Designing a minibinder against a CsbD family protein

The starting design is a 93-residue minibinder made of two helices joined by a loop. Its target is a CsbD family protein from Actinomycetes, possibly just one domain of it, and the model cannot say with confidence where the binder sits. Every structure and outcome here is computed, with no experiment behind it.

Target sequence: MNTEGQDHLSKAEISKDALQAGAEAAIGAVGEVTTIITGAVKEVAGALGGLATELFEIRDASKRALAQHGEEPVPELDDPTDLV

Starting sequence: SLKRLIRLLERAIETTEEAIEILKNARSKIEKVVDRYAKSDDPLFKIVVGAALKVLDVFDDLIDILEYLKDLLADLLRLVKAEEERARKEEEG

Predicted complex (target, then binder):
Amino acid sequence: MNTEGQDHLSKAEISKDALQAGAEAAIGAVGEVTTIITGAVKEVAGALGGLATELFEIRDASKRALAQHGEEPVPELDDPTDLV
Amino acid sequence: SLKRLIRLLERAIETTEEAIEILKNARSKIEKVVDRYAKSDDPLFKIVVGAALKVLDVFDDLIDILEYLKDLLADLLRLVKAEEERARKEEEG
């Protein structure tokens, strides 16, 4: 009884299945890294948007401080009635 | 006022630290993927690990830039706090 031909085909099929399983796992790893990057980019973009807003607020506060140390312009919102 | 500027600078430092922590957390997760497959002799996994190592390098550079920004904001905060303290002493003096 000769099963050598079946053994060779079975080993070739096992090797092909192992290679395909390895490729699918490698693609899965790429997907995992891509998901991590995408999530991090979204969260960092949110934080940087908040930082940009805060930097504009710092700039405005600095402008107001300089105006108060020089001759203060009289914008309608800087109310001198705080003298009360 | 200097006190409002101090509060704004403190908030900006906090927001920058948040961004740094997000990047560090993502970097750590990617590093775990690299470690999981680092011993593989499979050519596809070697390519994935190589690309992931380059992503780690990019994250390190972004973290370095944000750390530099944080240090700049901290230096400004220190200067504004010193000026606020000087103004307070002159009022009492």
């Amino acid at each position: 009884m000769n099963t050598e031909g079946q053994d060779h085909l079975s080993k070739a099929e096992i090797s092909k299945d192992a290679l395909q399983a390895g490729a699918e796992a490698a693609i899965g790893a790429v997907g995992e890294v891509t998901t991590i990057i995408t999530g991090a980019v979204k969260e960092v973009a949110g934080a940087l948007g908040g930082l940009a807003t805060e930097l504009f607020e710092i700039r405005d506060a600095s402008k107001r401080a300089l105006a108060q140390h020089g001759e203060e312009p009289v914008p309608e919102l800087d109310d001198p009635t705080d003298l009360v | 006022s200097l006190k409002r500027l101090i509060r704004l600078l403190e908030r900006a430092i906090e927001t920058t630290e948040e961004a740094i922590e997000i990047l560090k957390n993502a970097r750590s997760k990617i590093e775990k993927v690299v470690d999981r497959y680092a011993k593989s002799d499979d050519p596809l996994f070697k390519i994935v690990v190589g690309a992931a190592l380059k992503v780690l390098d990019v994250f390190d550079d972004l973290i370095d830039i944000l750390e530099y920004l944080k240090d700049l904001l901290a230096d400004l905060l220190r200067l504004v706090k010193a000026e606020e303290e000087r103004a307070r002493k002159e009022e009492e003096g």

Each design makes a few swaps in the binder and is compared with the template, meaning the best design so far.

1. What happens with Leu8→Val, Thr16→Met and Leu23→Val in the first helix, plus Phe45→Trp in the second? The design ranks worse. Two side chains shrink and two grow, but neither version has a reliable placement on the target, so contacts cannot explain the difference.

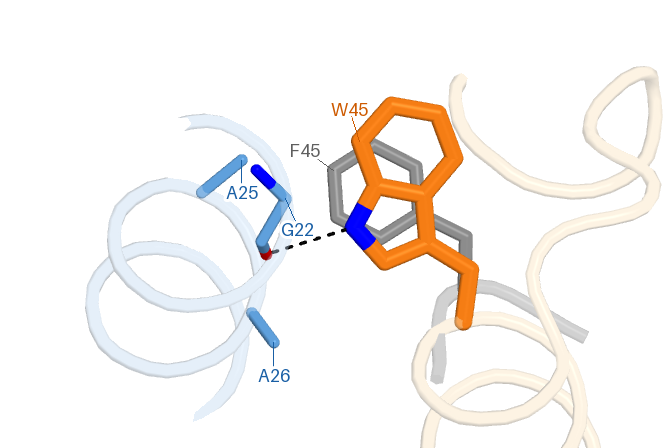
Phe45→Trp with target Gly22, Ala25 and Ala26, showing the old side chain in gray, the new in orange and the target's residues in blue. The close-ups each come from a single predicted structure, whose polar contacts are dashed; the discussion ignores those that don't recur across predictions.

2. What about Leu9→Tyr, Ile22→Val and Val55→Ile? Computed binding goes up sharply, and this becomes the template. The binder now has a defined position along the target's helices. In its first helix, Tyr9 rests on target Ile58, and Val22 on target Glu43 and Ala47. In its second, Ile55 grazes target Ile37. These snug contacts plausibly help it settle, though no single swap can take the credit.

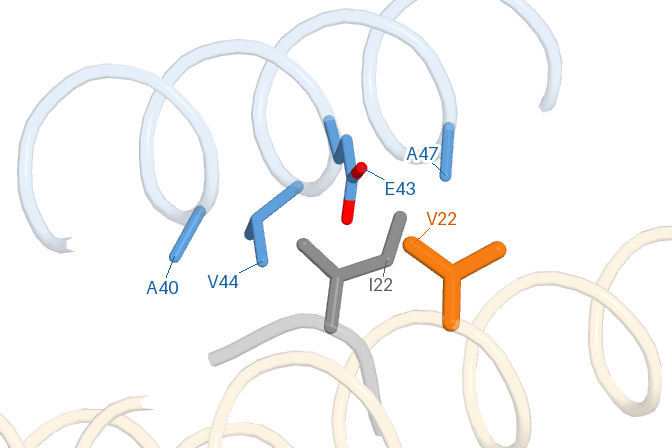
Ile22→Val with target Ala40, Glu43, Val44 and Ala47.

3. How does the binder respond to Thr15→Tyr and Phe59→Tyr? It is predicted to bind far more weakly, with no dependable placement. In the template, Thr15 lies against target Leu51 and Glu54 and hydrogen-bonds to the latter, while Phe59 covers target Val41 and Val44. A hydroxyl among those valines could be costly to bury, but either swap might be responsible.

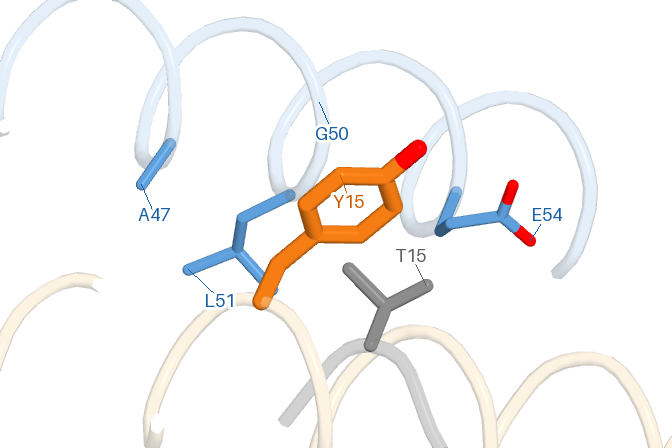
Thr15→Tyr with target Ala47, Gly50, Leu51 and Glu54.

4. And if Phe59→Tyr is paired with Phe45→Tyr? The design ranks much worse, and its position is again uncertain. Phe45 normally lies on target Ala26 and Ala29, so both swaps bring a hydroxyl to nonpolar surface, where it may lack a hydrogen-bond partner. Tyr59 is shared with design 3, which makes it a suspect without proving the case.

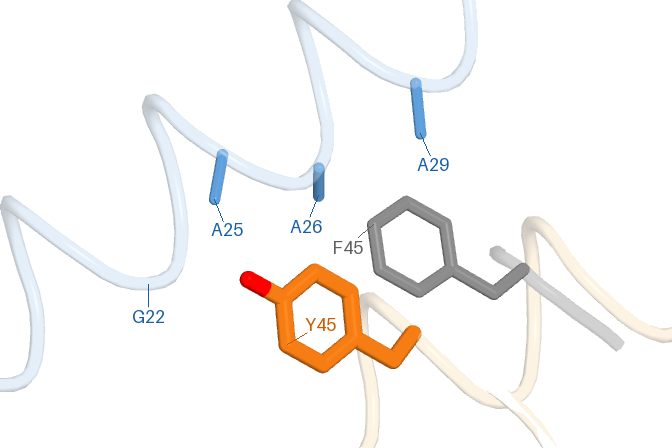
Phe45→Tyr with target Gly22, Ala25, Ala26 and Ala29.

5. What comes of Leu5→Ile, Thr15→Tyr and Lys29→Arg? Computed binding goes down. The binder shifts, and Tyr15 spreads over target Ala47, Gly50, Leu51 and Glu54, giving up threonine's hydrogen bond. Ile5 still brushes target Ala61 and Ser62 but leaves Ile58. Arg29 leans on target Ile36 instead of keeping lysine's salt bridge to Glu43, and binder Arg11 loses its bridge to target Glu54. Those polar losses may outweigh the added packing.

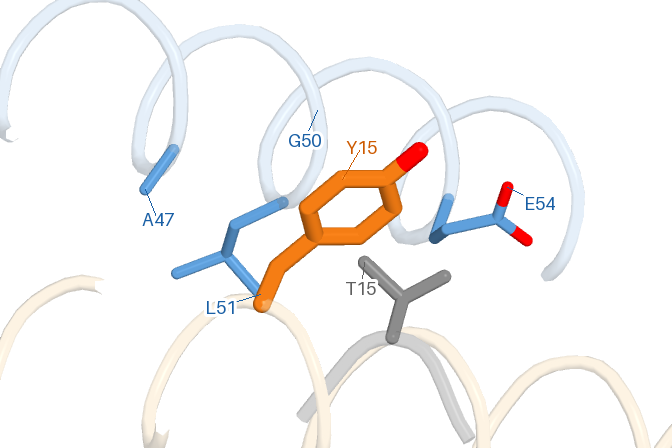
Thr15→Tyr with target Ala47, Gly50, Leu51 and Glu54.

6. Where do Tyr9→Phe and Leu73→Lys lead? The pair is predicted to be strongly deleterious, and the model can no longer place the binder. Phenylalanine retains the ring that met target Ile58. Lysine, however, puts a charge where Leu73 met target Leu55, which seems the likelier problem, since charged groups pay heavily for leaving water.

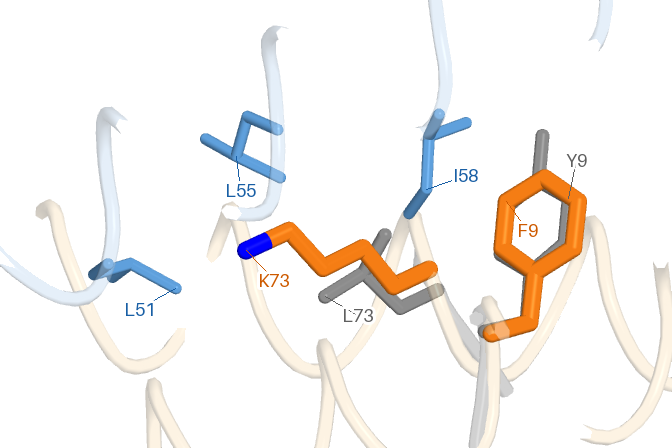
Leu73→Lys and Tyr9→Phe overlaid on the template's pose, with target Leu51, Leu55 and Ile58.

7. What is the effect of Leu8→Phe, Val22→Ala, Arg36→Leu and Leu66→Ile? The design ranks far worse and has no clear docking position. Arg36 has no lasting target contact in the template, but Leu8 meets target Glu57 and Ile58, Val22 meets Glu43 and Ala47, and Leu66 meets Leu48. All three contact residues stay nonpolar, suggesting that shape may matter as well as greasiness.

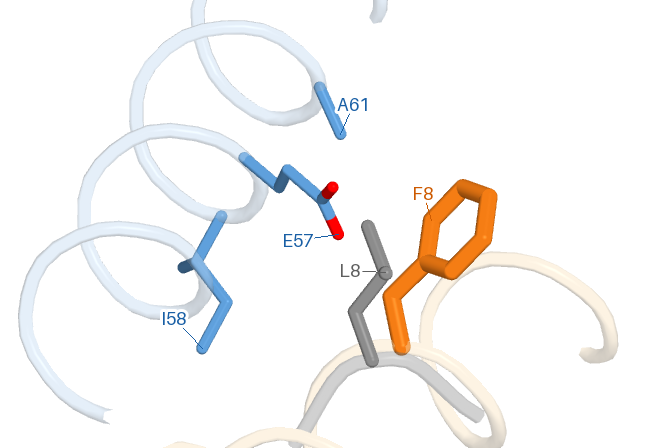
Leu8→Phe overlaid on the template's pose, with target Glu57, Ile58 and Ala61.

8. How do the neighboring swaps Lys29→Arg and Ile30→Thr fare? Computed binding drops steeply, leaving the placement unresolved. Lys29 forms the template's salt bridge to target Glu43, and Ile30 sits on target Ala40. Arginine keeps the charge, and design 5 holds a pose with it, so suspicion leans toward the smaller, more polar threonine.

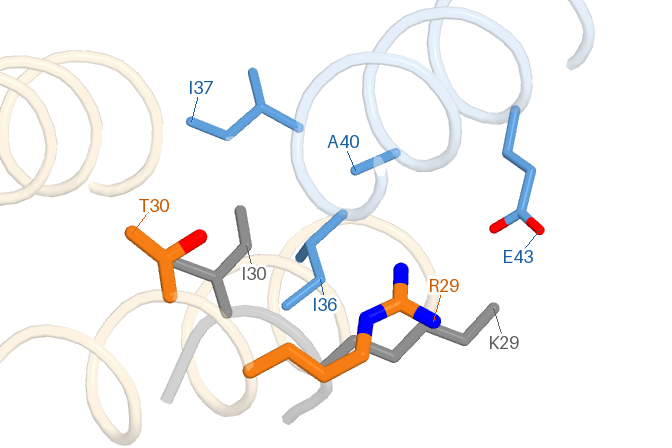
Lys29→Arg and Ile30→Thr with target Ile36, Ile37, Ala40 and Glu43.

9. What follows from Leu8→Phe, Val22→Ile and Ile55→Val? The binder is predicted to bind much more weakly, with no trustworthy pose. Two swaps restore starting residues, at the positions facing target Glu43 and Ala47 and target Ile37. The third replaces the leucine on target Glu57 and Ile58 with a rigid ring. Keeping Tyr9 is not enough in this combination.

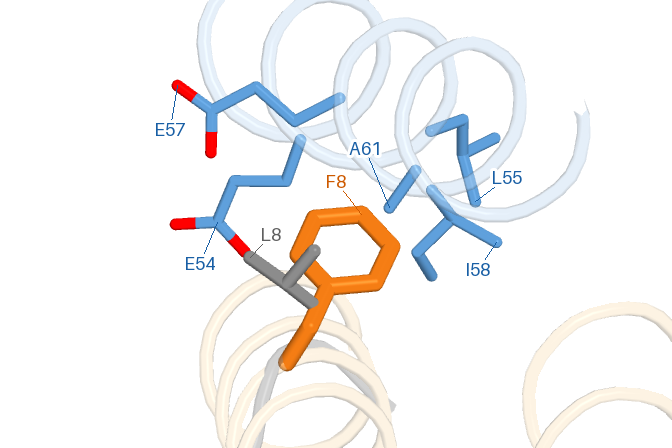
Leu8→Phe overlaid on the template's pose, with target Glu54, Leu55, Glu57, Ile58 and Ala61.

10. What do Leu23→Val, Leu44→Met, Phe59→Trp and Leu73→Phe do together? They are predicted to be highly deleterious, and the binding position becomes unclear. In the template, Leu23 and Phe59 share target Val44, Leu44 touches target Val30, and Leu73 touches target Leu55. Shortening one partner of Val44 while enlarging the other could spoil the fit, though the other swaps may contribute.

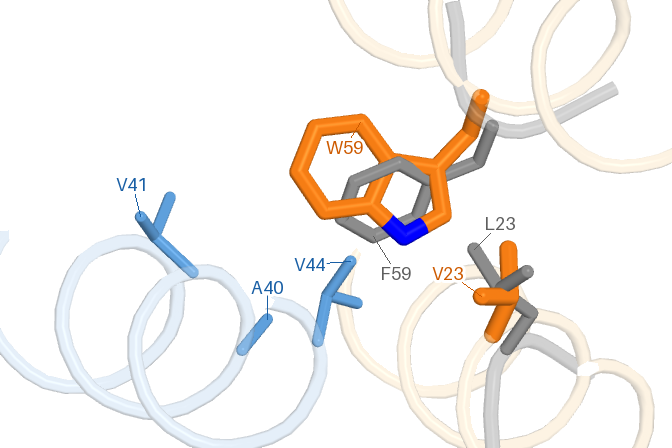
Phe59→Trp and Leu23→Val with target Ala40, Val41 and Val44.

11. How about Val48→Met, Phe59→Leu, Leu66→Ala and Leu73→Met, all in the second helix? This design ranks far worse and cannot be placed reliably. The original residues form a stripe that meets target Val33, then Val41 and Val44, then Leu48, then Leu55. The smaller residues at binder positions 59 and 66 may leave gaps that flexible methionines on either side cannot fill.

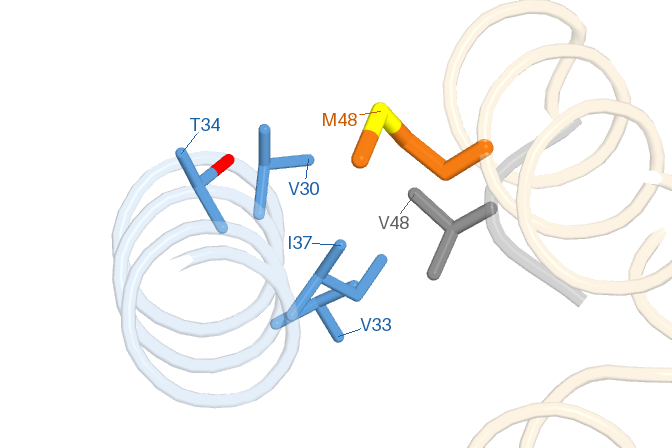
Val48→Met with target Val30, Val33, Thr34 and Ile37.

12. What happens on trimming the first helix with Ala12→Gly and Val22→Ala? Computed binding falls a long way, and the pose is no longer well defined. Ala12 only skims target Leu51, Glu54 and Ile58, but glycine tends to destabilize a helix. Alanine at position 22 offers less surface to target Glu43 and Ala47. Either effect could loosen the interface.

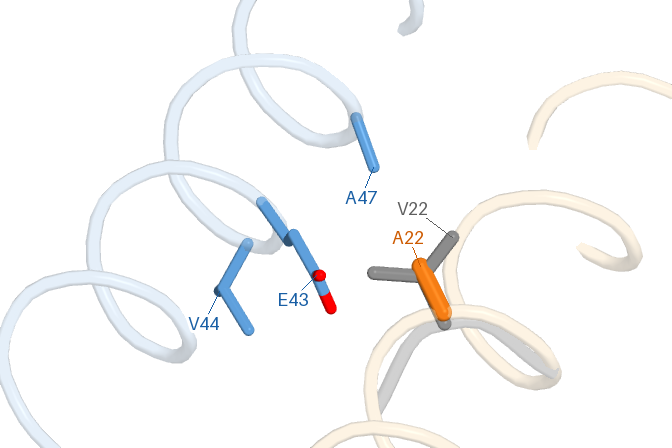
Val22→Ala with target Glu43, Val44 and Ala47.

13. What is the result of Arg11→Val, Tyr37→Arg, Val48→Ile and Leu69→Phe? The design is predicted to bind more weakly. The binder shifts, and Arg37 gives up tyrosine's contact with target Val33 while gaining a salt bridge to Glu32 and a hydrogen bond to Ala25's backbone. Ile48 moves from target Val33 to Val30, and Phe69 presses more fully on target Leu51 and Leu55. Meanwhile, Val11 cannot form arginine's bridge to target Glu54, and Lys29 loses its bridge to target Glu43, which may offset the gains.

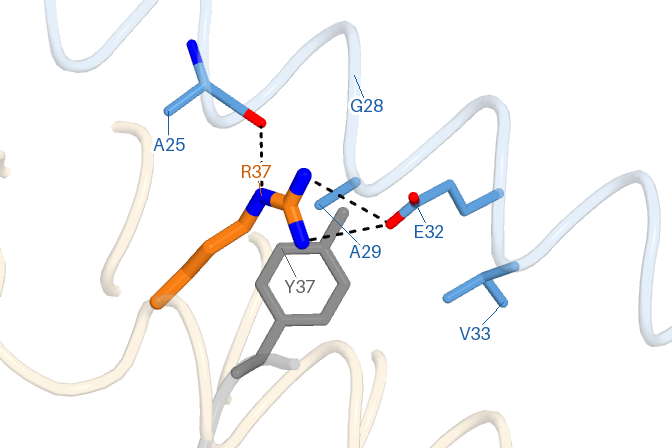
Tyr37→Arg with target Ala25, Gly28, Ala29, Glu32 and Val33.

14. What do Arg36→Gln and Phe45→Ala bring? The design ranks worse. Neither arginine nor glutamine at position 36 holds a steady contact with the target. Phe45 covers target Ala26 and Ala29, and Ala45 keeps neither contact. That lost packing is the likelier cause, because such small target residues leave the binder to supply the reach.

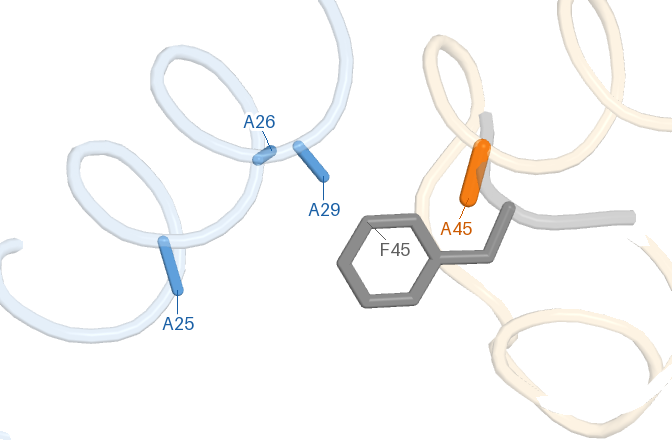
Phe45→Ala with target Ala25, Ala26 and Ala29.

15. How does the first helix take Leu8→Trp, Tyr9→Val and Val33→Trp? Computed binding goes down sharply, and the model loses confidence in the placement. Leu8 and Tyr9 both meet target Ile58 in the template, while the binder's Val33 fits against the target's Val33 and Ile36. The tryptophans may crowd these sites, and Val9 may be too short to replace the ring.

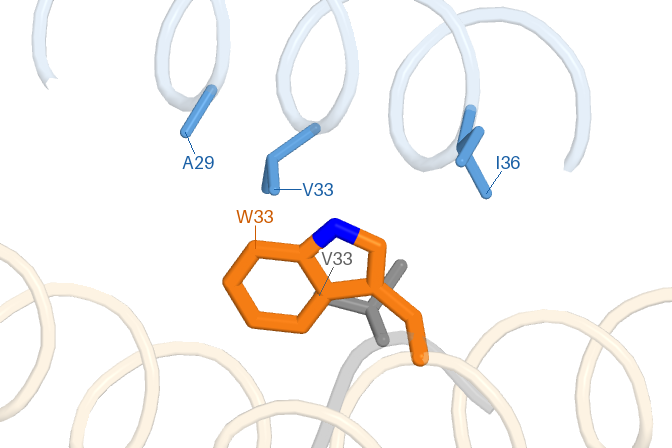
Val33→Trp overlaid on the template's pose, with target Ala29, Val33 and Ile36.

16. What about Tyr37→His and Phe45→Met, on either side of the loop? The pair is predicted to be strongly beneficial and gives us a new template. His37 only brushes target Ala29, where tyrosine rested on Ala29 and Val33. Met45 keeps target Ala26 and Ala29 and adds Ala25, perhaps because its flexible chain follows this shallow surface well. Elsewhere, Leu5 settles on target Ile58, Thr15 reaches Ala47, and Val22 trades Ala47 for Ala40. Lys29 loses its salt bridge to target Glu43, so that bridge appears dispensable.

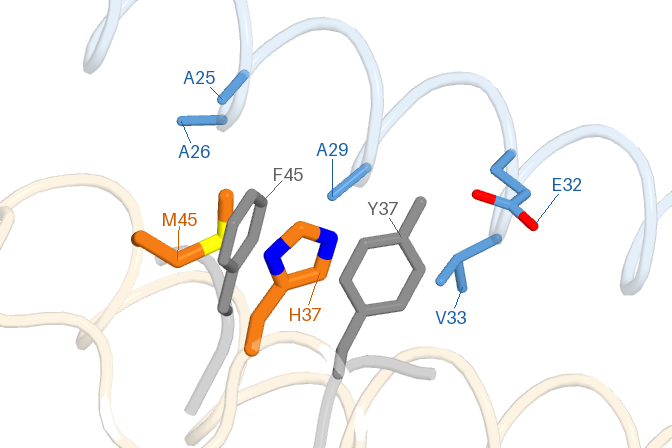
Phe45→Met and Tyr37→His with target Ala25, Ala26, Ala29, Glu32 and Val33.

17. What comes of Thr15→Tyr, Ala52→Phe, Leu76→Gln and Leu79→Gly? The design is predicted to bind more tightly, and all four swaps enter the template. Tyr15 gives up the hydrogen bond to target Glu54 but lies across Ala47, Gly50, Leu51 and Glu54. Phe52 reaches target Ala29, Val30 and Val33, where alanine made no steady contact. Positions 76 and 79 have no lasting target contact before or after, and binder Arg4 gains a salt bridge to target Glu57. The added rings plausibly drive the gain, although Tyr15 also appears in designs 3 and 5, so context seems to matter.

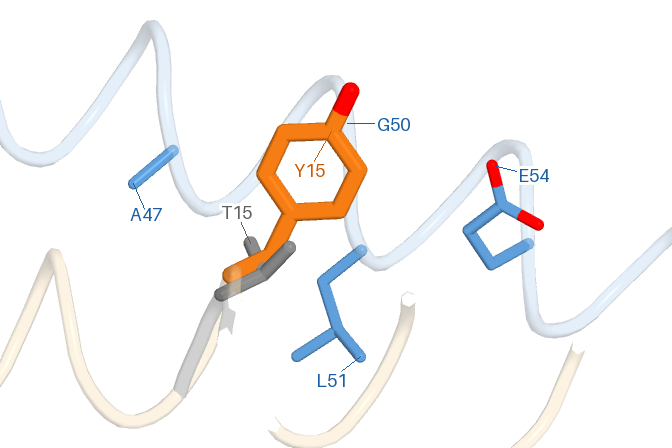
Thr15→Tyr with target Ala47, Gly50, Leu51 and Glu54.

18. What do Leu5→Ile, Lys29→Arg and Asp71→Gly change? They are predicted to be roughly neutral, and the template stays. Ile5 touches target Ala61 in place of Ile58, Arg29 leans on target Ile36 just as lysine does, and position 71 has no steady target contact either way. The contacts are largely kept or traded, which fits the result.

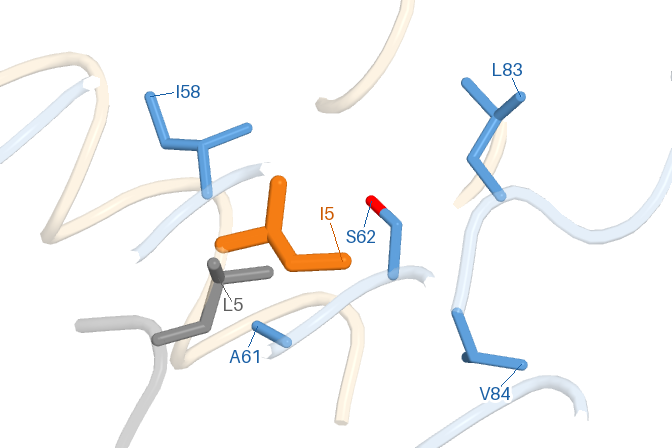
Leu5→Ile with target Ile58, Ala61, Ser62, Leu83 and Val84.

The best overall is design 17, which carries the swaps from designs 2, 16 and 17. It ranks far better than the start and has a confidently predicted interface.

Final sequence: SLKRLIRLYERAIEYTEEAIEVLKNARSKIEKVVDRHAKSDDPLMKIVVGAFLKILDVFDDLIDILEYLKDLLADQLRGVKAEEERARKEEEG

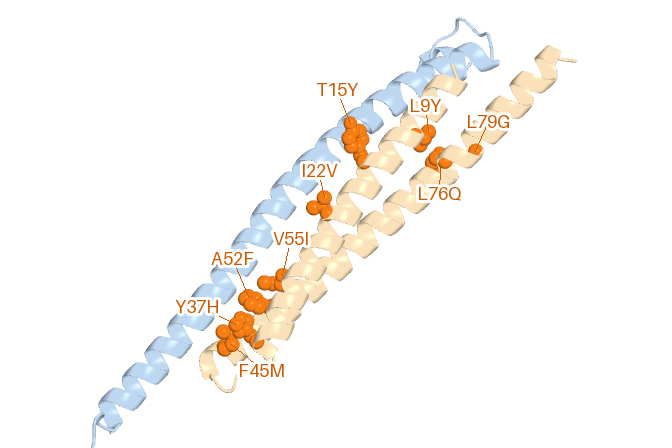
The final complex, with the target in pale blue, the binder in pale orange and side chains that differ from the start as orange spheres.

So what does this target want? The predictions favor a long, mostly nonpolar face laid along its helices. On the binder's first helix, Leu5, Leu8 and Tyr9 gather around target Ile58, and Tyr15 supplies a broad ring over target Ala47, Gly50 and Leu51. Medium aliphatic side chains suit the middle, with Val22 and Leu23 on target Val44, and Ile30 and Val33 on target Val33.

On the second helix, the predictions favor nonpolar side chains with enough reach for the target's small residues. Leu44 and flexible Met45 cover the alanines around target Ala26, Val48 and Phe52 meet target Val30, and Ile55 and Phe59 meet target Ile37. Positive charges suit the acidic edges, where binder Arg4 pairs with target Glu57 and Arg36 with target Glu32, though Arg4 also sits near the like charge of target Arg64.

The swaps come in groups, so the cautions are tentative. The predictions disfavor designs that bring polar or charged groups to binder positions 30, 59 and 73, put large rings at 8 and 33, or shrink 12, 22 and 45 to glycine or alanine. Overall, they favor close-fitting nonpolar coverage over preserving any one salt bridge or hydrogen bond.